Side-chain preferences of a nanobody against an Acidovorax DUF4087 protein

The surface that the nanobody covers on its target, a DUF4087 domain-containing protein from Acidovorax, consists mostly of loops, which present aromatic rings, prolines, acidic side chains and exposed backbone. All structures and binding effects described here are computed rather than measured.

Target sequence: MAQRPAQPPMPSTSRAAPLENRCGWFHNPTPGNATLTDRDGEWVISTQAGPEAEGDWPVFTDAQWKKTNGHYGHGCACMKVVVDRSEQRVLRIASATAKPLKACREDRALPRP

Starting nanobody: QVQLQESGGGLVQPGGSLRLSCAASGFTFSDYDMYWVRQAPEKGLEWVSTIMSGSDTTYYKDSVKGRFTVSRDNAKNTLYLQMNSLKPEDAAQYYCAKEGPSIFAGSPSQLSRGQGTQVTVSS

Backbone model:
């Protein structure tokens, strides 16, 4: 039985890919490292080793941000994103909205930050 | 007005070295984390390196660790990037960038940056 060759991965800049609304903990614990952790797990936005998602990160007020390392830390956000499910990576951020920290703290589907 | 002016780019052979400089004005330079970001043709902006205010702790993209060194001279309001062992994949427009006033850390596209300086690596 002949096997079909695997499809090449989508280009990271494709704007035709479907958007998903994902809400959870946005972590930026150190320069170059950022993730979104939602009910489905951890989605990598940026690492020091790998590529970075296109688009703008959520903008937080002081009340919406918990500092854990100088300026770095975490907040609660909802993001409209294109993802790569096989690598659990965010490819592109179309929009992002900061939420009160309480929204993630009270969400039983989320881990502690 | 925040002003960032990069210099020191050029054409170099693989394995060569360049030292980039960034002259900063219009803000208290020593109070801010400073960044190098780069953009290759038809690619997005890529974070390269950070030097933090105060501690001068440095961070690097893994692909440049051991080859690039970021430093700052707060008395001269100048950020530097020493680039050694340059590879063709390092060819890009390099930008000096400052963290934003309302964002303590941001994506490369959200940072205030200068006009950039071109680094070309070819034999």
């Amino acid at each position: 039985m002949a096997q079909r060759p695997a499809q090449p991965p989508m280009p990271s800049t494709s704007r035709a890919a479907p958007l998903e609304n994902r809400c959870g903990w946005f972590h930026n614990p150190t320069p170059g490292n950022a993730t979104l952790t939602d009910r489905d797990g951890e989605w990598v936005i940026s690492t020091q080793a790998g590529p970075e998602a296109e688009g703008d990160w959520p903008v937080f007020t002081d009340a919406q941000w918990k500092k854990t390392n100088g300026h770095y830390g975490h907040g609660c956000a909802c993001m409209k994103v294109v993802v790569d499910r096989s690598e659990q990576r965010v490819l592109r951020i179309a929009s992002a909205t900061a939420k009160p920290l309480k929204a993630c703290r009270e969400d039983r589907a989320l881990p502690r930050p | 007005q925040v002003q960032l002016q990069e210099s020191g780019g050029g054409l170099v052979q693989p394995g060569g070295s360049l030292r980039l400089s960034c002259a900063a004005s219009g803000f208290t330079f020593s109070d801010y984390d400073m960044y190098w970001v780069r953009q290759a043709p038809e690619k997005g902006l890529e974070w390269v390196s950070t030097i933090m205010s105060g501690s001068d702790t440095t961070y690097y993209k893994d692909s440049v660790k051991g080859r690039f060194t970021v430093s700052r001279d707060n008395a001269k309001n100048t950020l530097y990037l020493q680039m050694n062992s340059l590879k063709p994949e390092d060819a890009a427009q390099y930008y000096c960038a400052k963290e934003g006033p309302s964002i303590f850390a941001g994506s490369p596209s959200q940072l205030s940056r200068g006009q950039g300086t071109q680094v070309t690596v070819s034999s």

Each variant is made from, and compared with, the best design so far, called the incumbent. Swaps always refer to the binder, and numbering is sequential along each chain.

The first variant combines Ser102→Phe/Phe104→Gln/Gln110→Ile in CDR3. Ser102 grazes target Phe60, Phe104 rests on target Trp65, and Gln110 lies against target Asp56 and Trp57, hydrogen-bonding to the latter's backbone. The variant is predicted to bind far more weakly than the incumbent, and cannot be placed reliably. Isoleucine cannot reproduce a glutamine side-chain hydrogen bond, but any of the swaps could be responsible.

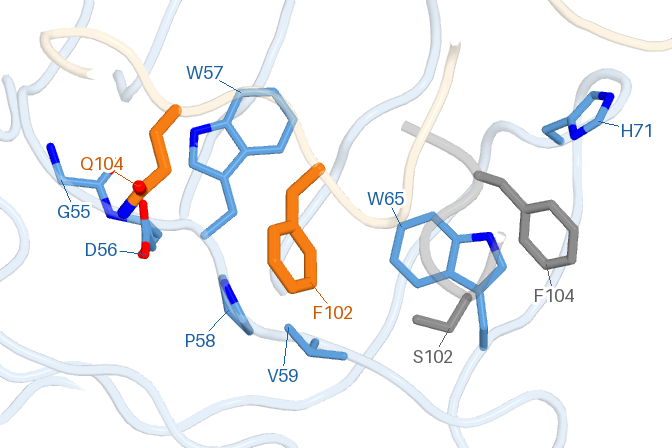
Phe104→Gln/Ser102→Phe laid onto the earlier pose near target Trp57 and Trp65, with old side chains gray, new ones orange and target residues blue. Only one of the repeated predictions is pictured each time, with dashes for its possible hydrogen bonds; only those that persist from model to model count as bonds in the text.

Tyr59→Asn replaces a CDR2 ring that covers target Thr30 and Pro31. Carrying this swap, the binder is expected to bind worse. No dependable pose emerges, though aromatic rings stack well on proline, and asparagine presumably lacks the necessary flat surface.

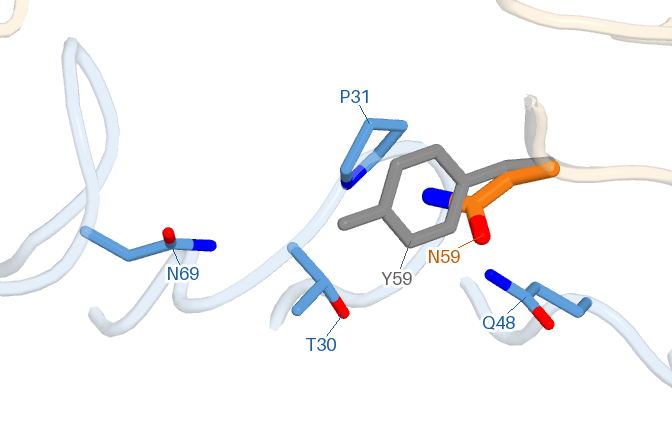
Tyr59→Asn overlaid on the earlier pose, beside target Thr30 and Pro31.

Ile103→Arg alters a CDR3 residue with no consistent target contact. The predicted effect on affinity is detrimental. The variant's placement is uncertain, and the contacts offer no explanation.

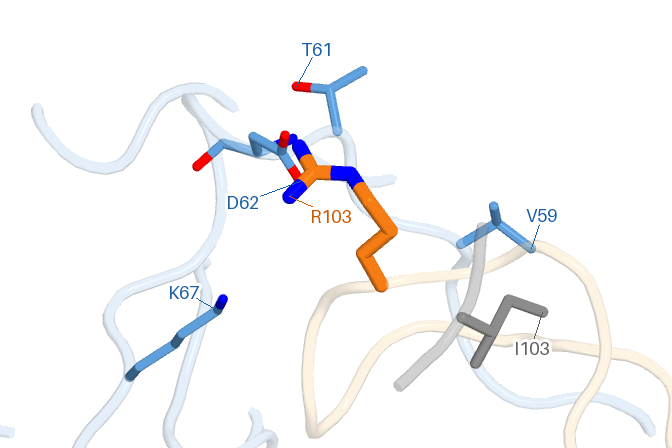
Ile103→Arg overlaid on the earlier pose, near target Val59, Asp62 and Lys67.

Ser107→Val changes a CDR3 serine that touches target Trp57 and hydrogen-bonds to the backbone of target Gly55. The computed binding outlook is strongly negative. Without a reliable pose, one can only infer that a branched, nonpolar group fits poorly so near the target backbone.

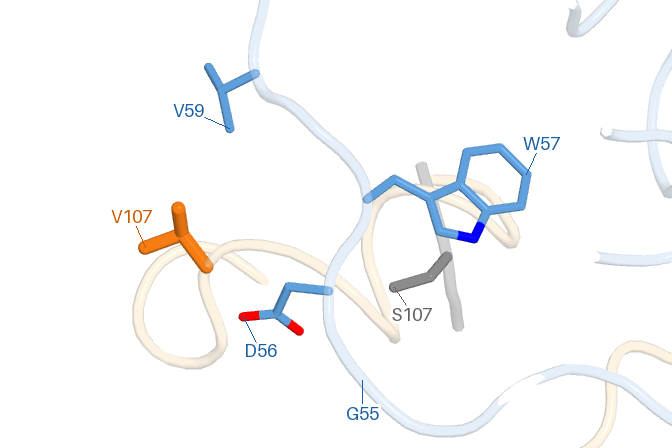
Ser107→Val overlaid on the earlier pose, beside target Gly55, Asp56 and Trp57.

Ala105→Thr enlarges a CDR3 residue that sits against target Tyr72. The variant is predicted to be a better binder and becomes the incumbent. Threonine meets target Asn28 and hydrogen-bonds to it, a pairing of hydroxyl and amide that plausibly helps in this version of the loop.

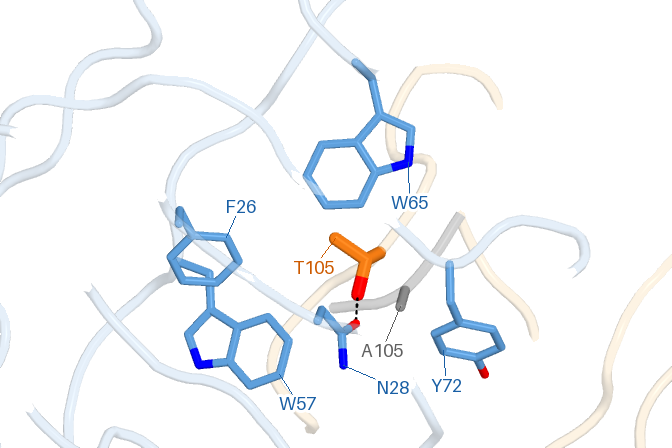
Ala105→Thr among target Asn28, Trp57, Trp65 and Tyr72.

Ser102→Gly removes a side chain that only brushes target Val59 and Phe60. The model suggests higher affinity, and the swap is kept. Glycine makes no lasting contact, but binder Thr105 now reaches target Trp57, and framework Lys61 bonds to the backbone of target Thr47. Glycine's flexibility may let CDR3 settle more closely.

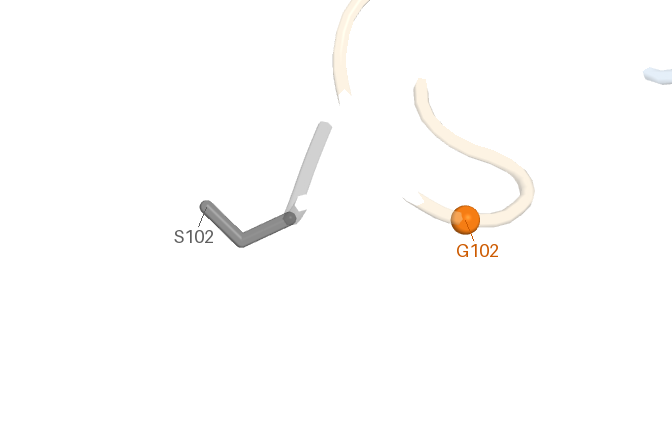
Ser102→Gly with the old binder laid onto the new pose and no target residue near enough to draw.

Thr50→Leu/Glu99→Leu/Thr105→His spans CDR2 and CDR3. Thr50 touches target Pro31, Glu99 touches target His71, and Thr105 bonds to target Asn28 while contacting Trp57 and Trp65. Against the incumbent, modelled binding is weaker. Leu50 retains Pro31, Leu99 leaves His71, and His105 lies on target Phe60 and Trp65, away from Asn28. Binder Tyr35 and Met52 also lose target Tyr72, suggesting a wider shift that cannot be assigned to one swap.

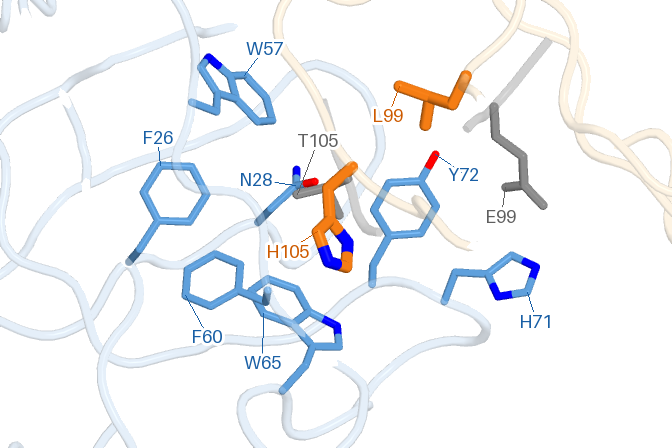
Thr105→His/Glu99→Leu with target Asn28, Phe60, Trp65 and His71.

Glu99→Arg reverses the charge resting against target His71. With arginine, the binder is expected to bind better, and this variant becomes the incumbent. The His71 contact persists, and the backbone of binder Gly106 gains a hydrogen bond to target Asn28. A positive charge may better complement this rather acidic surface.

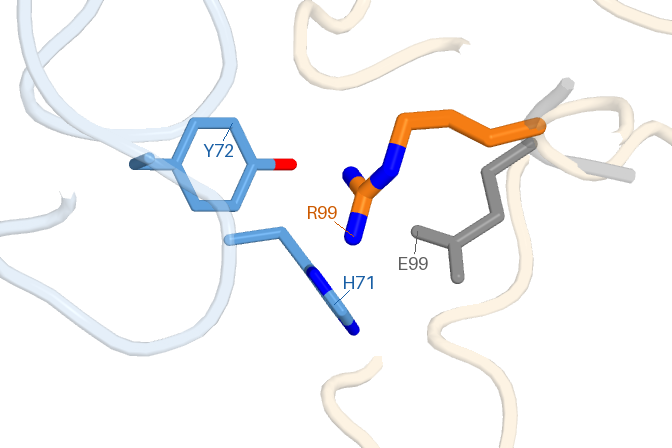
Glu99→Arg beside target His71 and Tyr72.

Ser107→Ile adds bulk where the serine leans on target Trp57. Its computed effect on affinity is severely detrimental. Isoleucine still touches Trp57, but framework Trp47 loses its backbone hydrogen bond to target Glu52, and binder Lys61 loses those to target Thr47 and Gly50. The larger side chain probably pries the binder away, consistent with the valine result.

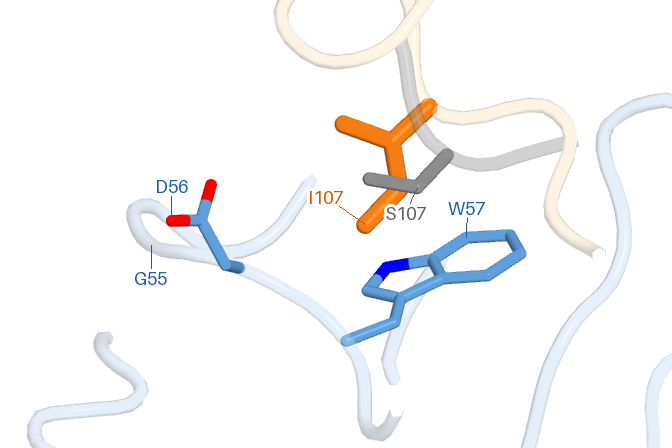
Ser107→Ile beside target Gly55, Asp56 and Trp57.

Tyr59→Arg exchanges the ring on target Pro31 for a long, charged chain. The predicted outlook for binding is very poor. Arginine contacts target Pro31 and Gln48, yet binder Lys61 loses its bond to target Thr47, and binder Gln110 leaves target Asp56. Merely reaching the proline seems no substitute for covering it with a ring.

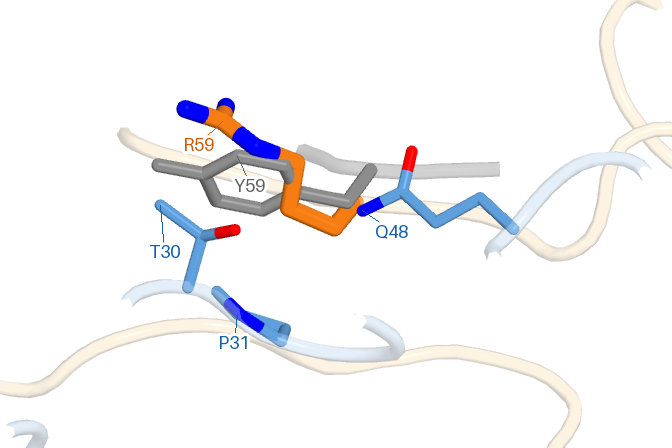
Tyr59→Arg with target Thr30, Pro31 and Gln48.

Pro108→Ser replaces a CDR3 proline in marginal contact with target Glu52 and Trp57. The variant is modelled as a much worse binder. Serine only skims target Asp56, while binder Thr105 loses packing against target Asn28 and Phe60, and binder Lys61 again loses target Thr47. Proline's rigidity likely holds the loop in shape.

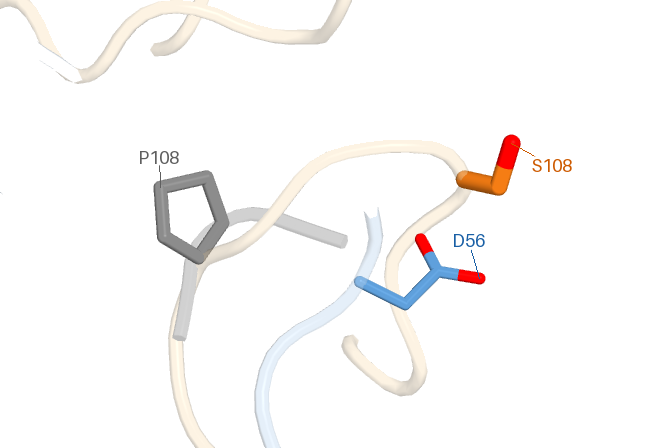
Pro108→Ser near target Asp56, with the old binder laid onto the new pose.

In Ser30→Gly/Phe104→His/Ser109→Gly, Ser30 of CDR1 has no regular partner, Phe104 lies among target Phe60, Thr61, Asp62, Trp65 and Lys67, and Ser109 hydrogen-bonds to target Asp56. The model puts affinity higher than before, and all three swaps are carried forward. His104 keeps Trp65 and hydrogen-bonds to target Asp62, while neither glycine makes a stable contact. The new bond may offset the loss of those from binder positions 106 and 109, but no swap is tested alone.

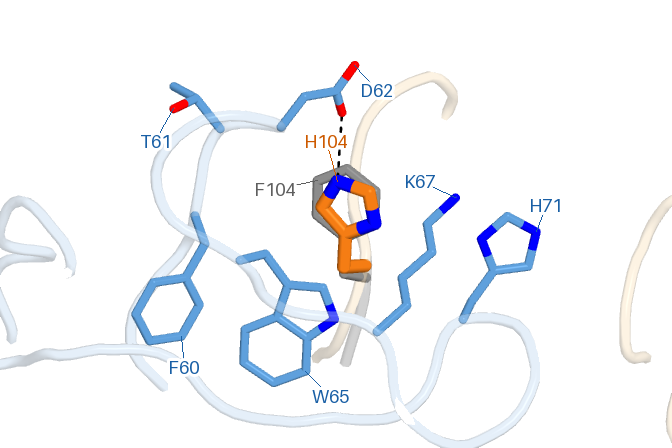
Phe104→His among target Phe60, Asp62, Trp65 and Lys67.

Thr105→Ala restores alanine where threonine bonds to target Asn28 and nestles among target Trp57, Phe60 and Trp65. Variant and incumbent are predicted to bind about equally, so threonine stays. Alanine still touches Asn28 and both tryptophans, and binder Ile103 gains contact with target Val59. In this loop the hydroxyl appears dispensable.

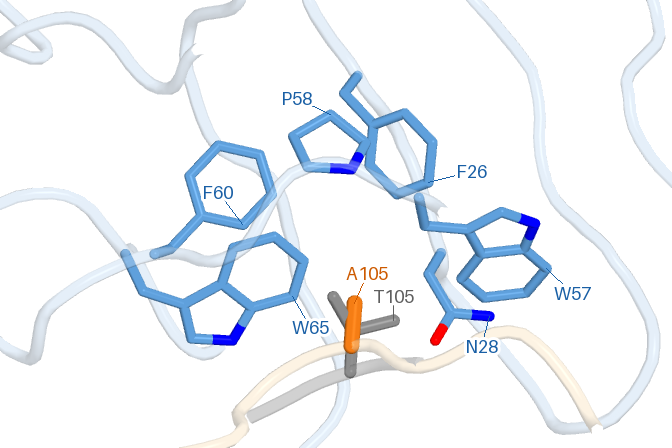
Thr105→Ala among target Asn28, Trp57, Phe60 and Trp65.

His104→Tyr enlarges the ring that bonds to target Asp62 and rests on target Trp65. Carrying tyrosine, the binder is expected to bind worse. It keeps both partners and adds target Phe60 and Lys67, but binder Gln110 loses its packing against target Trp57. The larger ring may gain local contact at the expense of the loop's overall fit.

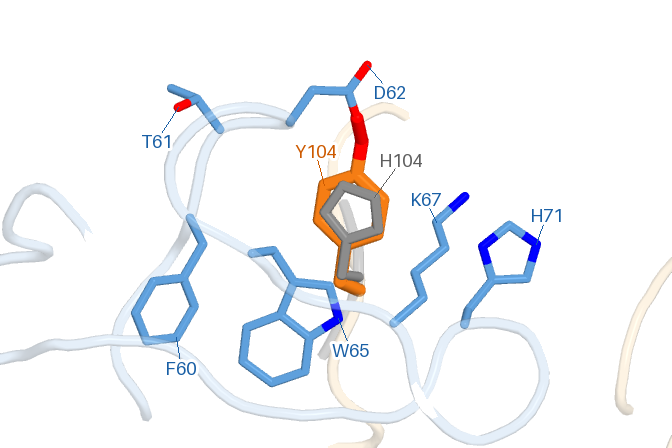
His104→Tyr with target Phe60, Asp62, Trp65 and Lys67.

Tyr59→Met substitutes a flexible, nonpolar chain for the ring over target Thr30 and Pro31. The expected effect is a large loss of affinity, and no trustworthy pose results. Taken with asparagine and arginine, this suggests that the site needs tyrosine's shape, which hydrophobicity alone cannot replace.

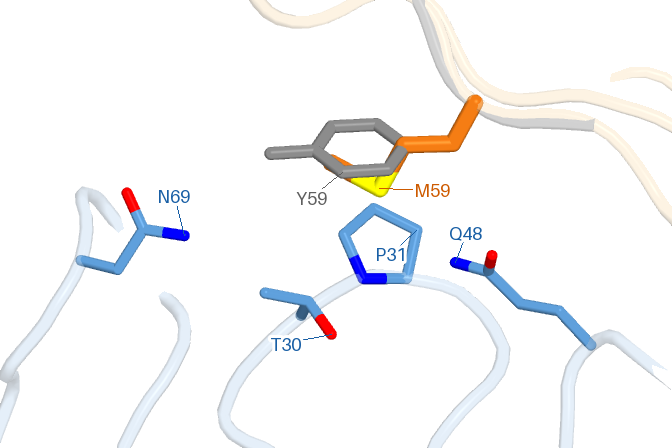
Tyr59→Met overlaid on the earlier pose, beside target Thr30 and Pro31.

Met52→Asn/His104→Leu/Ser107→Lys changes the residues that contact, respectively, target Tyr72, the Asp62 and Trp65 pair, and Trp57. The computed outlook is far worse than the incumbent's. Asn52 loses contact, and Leu104 merely grazes target His71. Lys107 keeps Trp57 and bonds to the backbone of target Ala53 and Gly55, but framework hydrogen bonds to target Glu52 and Thr47 disappear. This echoes isoleucine at 107, although the swaps' effects cannot be separated.

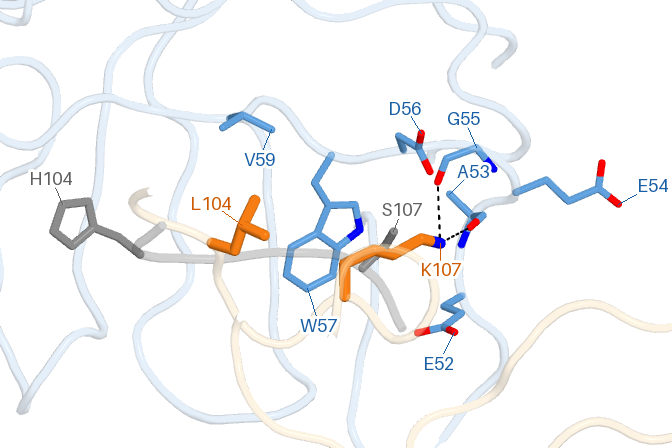
His104→Leu/Ser107→Lys with target Glu52, Ala53, Gly55 and Trp57.

The best design overall carries Ser30→Gly/Glu99→Arg/Ser102→Gly/Phe104→His/Ala105→Thr/Ser109→Gly. Its interface is modelled with confidence, and it is predicted to bind far better than the starting nanobody.

Final nanobody: QVQLQESGGGLVQPGGSLRLSCAASGFTFGDYDMYWVRQAPEKGLEWVSTIMSGSDTTYYKDSVKGRFTVSRDNAKNTLYLQMNSLKPEDAAQYYCAKRGPGIHTGSPGQLSRGQGTQVTVSS

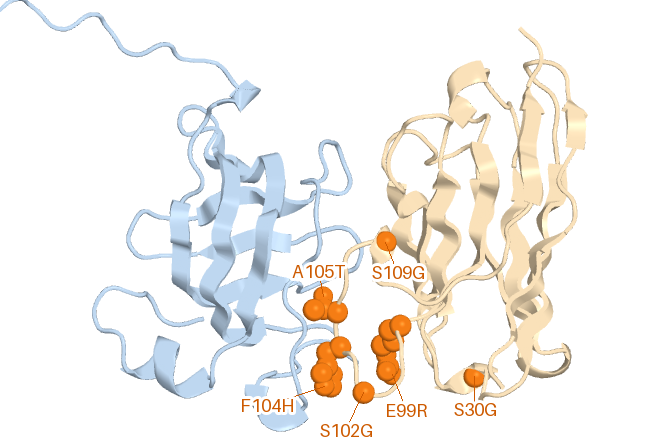
The whole final complex, with the target pale blue, the binder pale orange and side chains that differ from the start as orange spheres.

The predictions favor a binder that holds this target through its framework as well as its CDRs. Framework Trp47, Lys61 and Asp62, never varied here, engage the target loop from Thr47 to Glu52, with Lys61 forming a salt bridge to Glu52. Binder Tyr59 covers target Pro31 and outperforms every replacement tried. Binder Tyr35 and Met52 hold target Tyr72, and binder Gln110 bonds to the backbone of target Trp57.

Within CDR3, the predictions favor arginine at 99 against target His71, glycine at 102, a small residue such as threonine at 105 beside target Asn28, serine at 107 and proline at 108. At 104 they prefer histidine to tyrosine as the partner of target Asp62. They disfavor arginine at 103, bulk at 107 and, more generally, swaps that add local contacts while loosening the rest of the interface.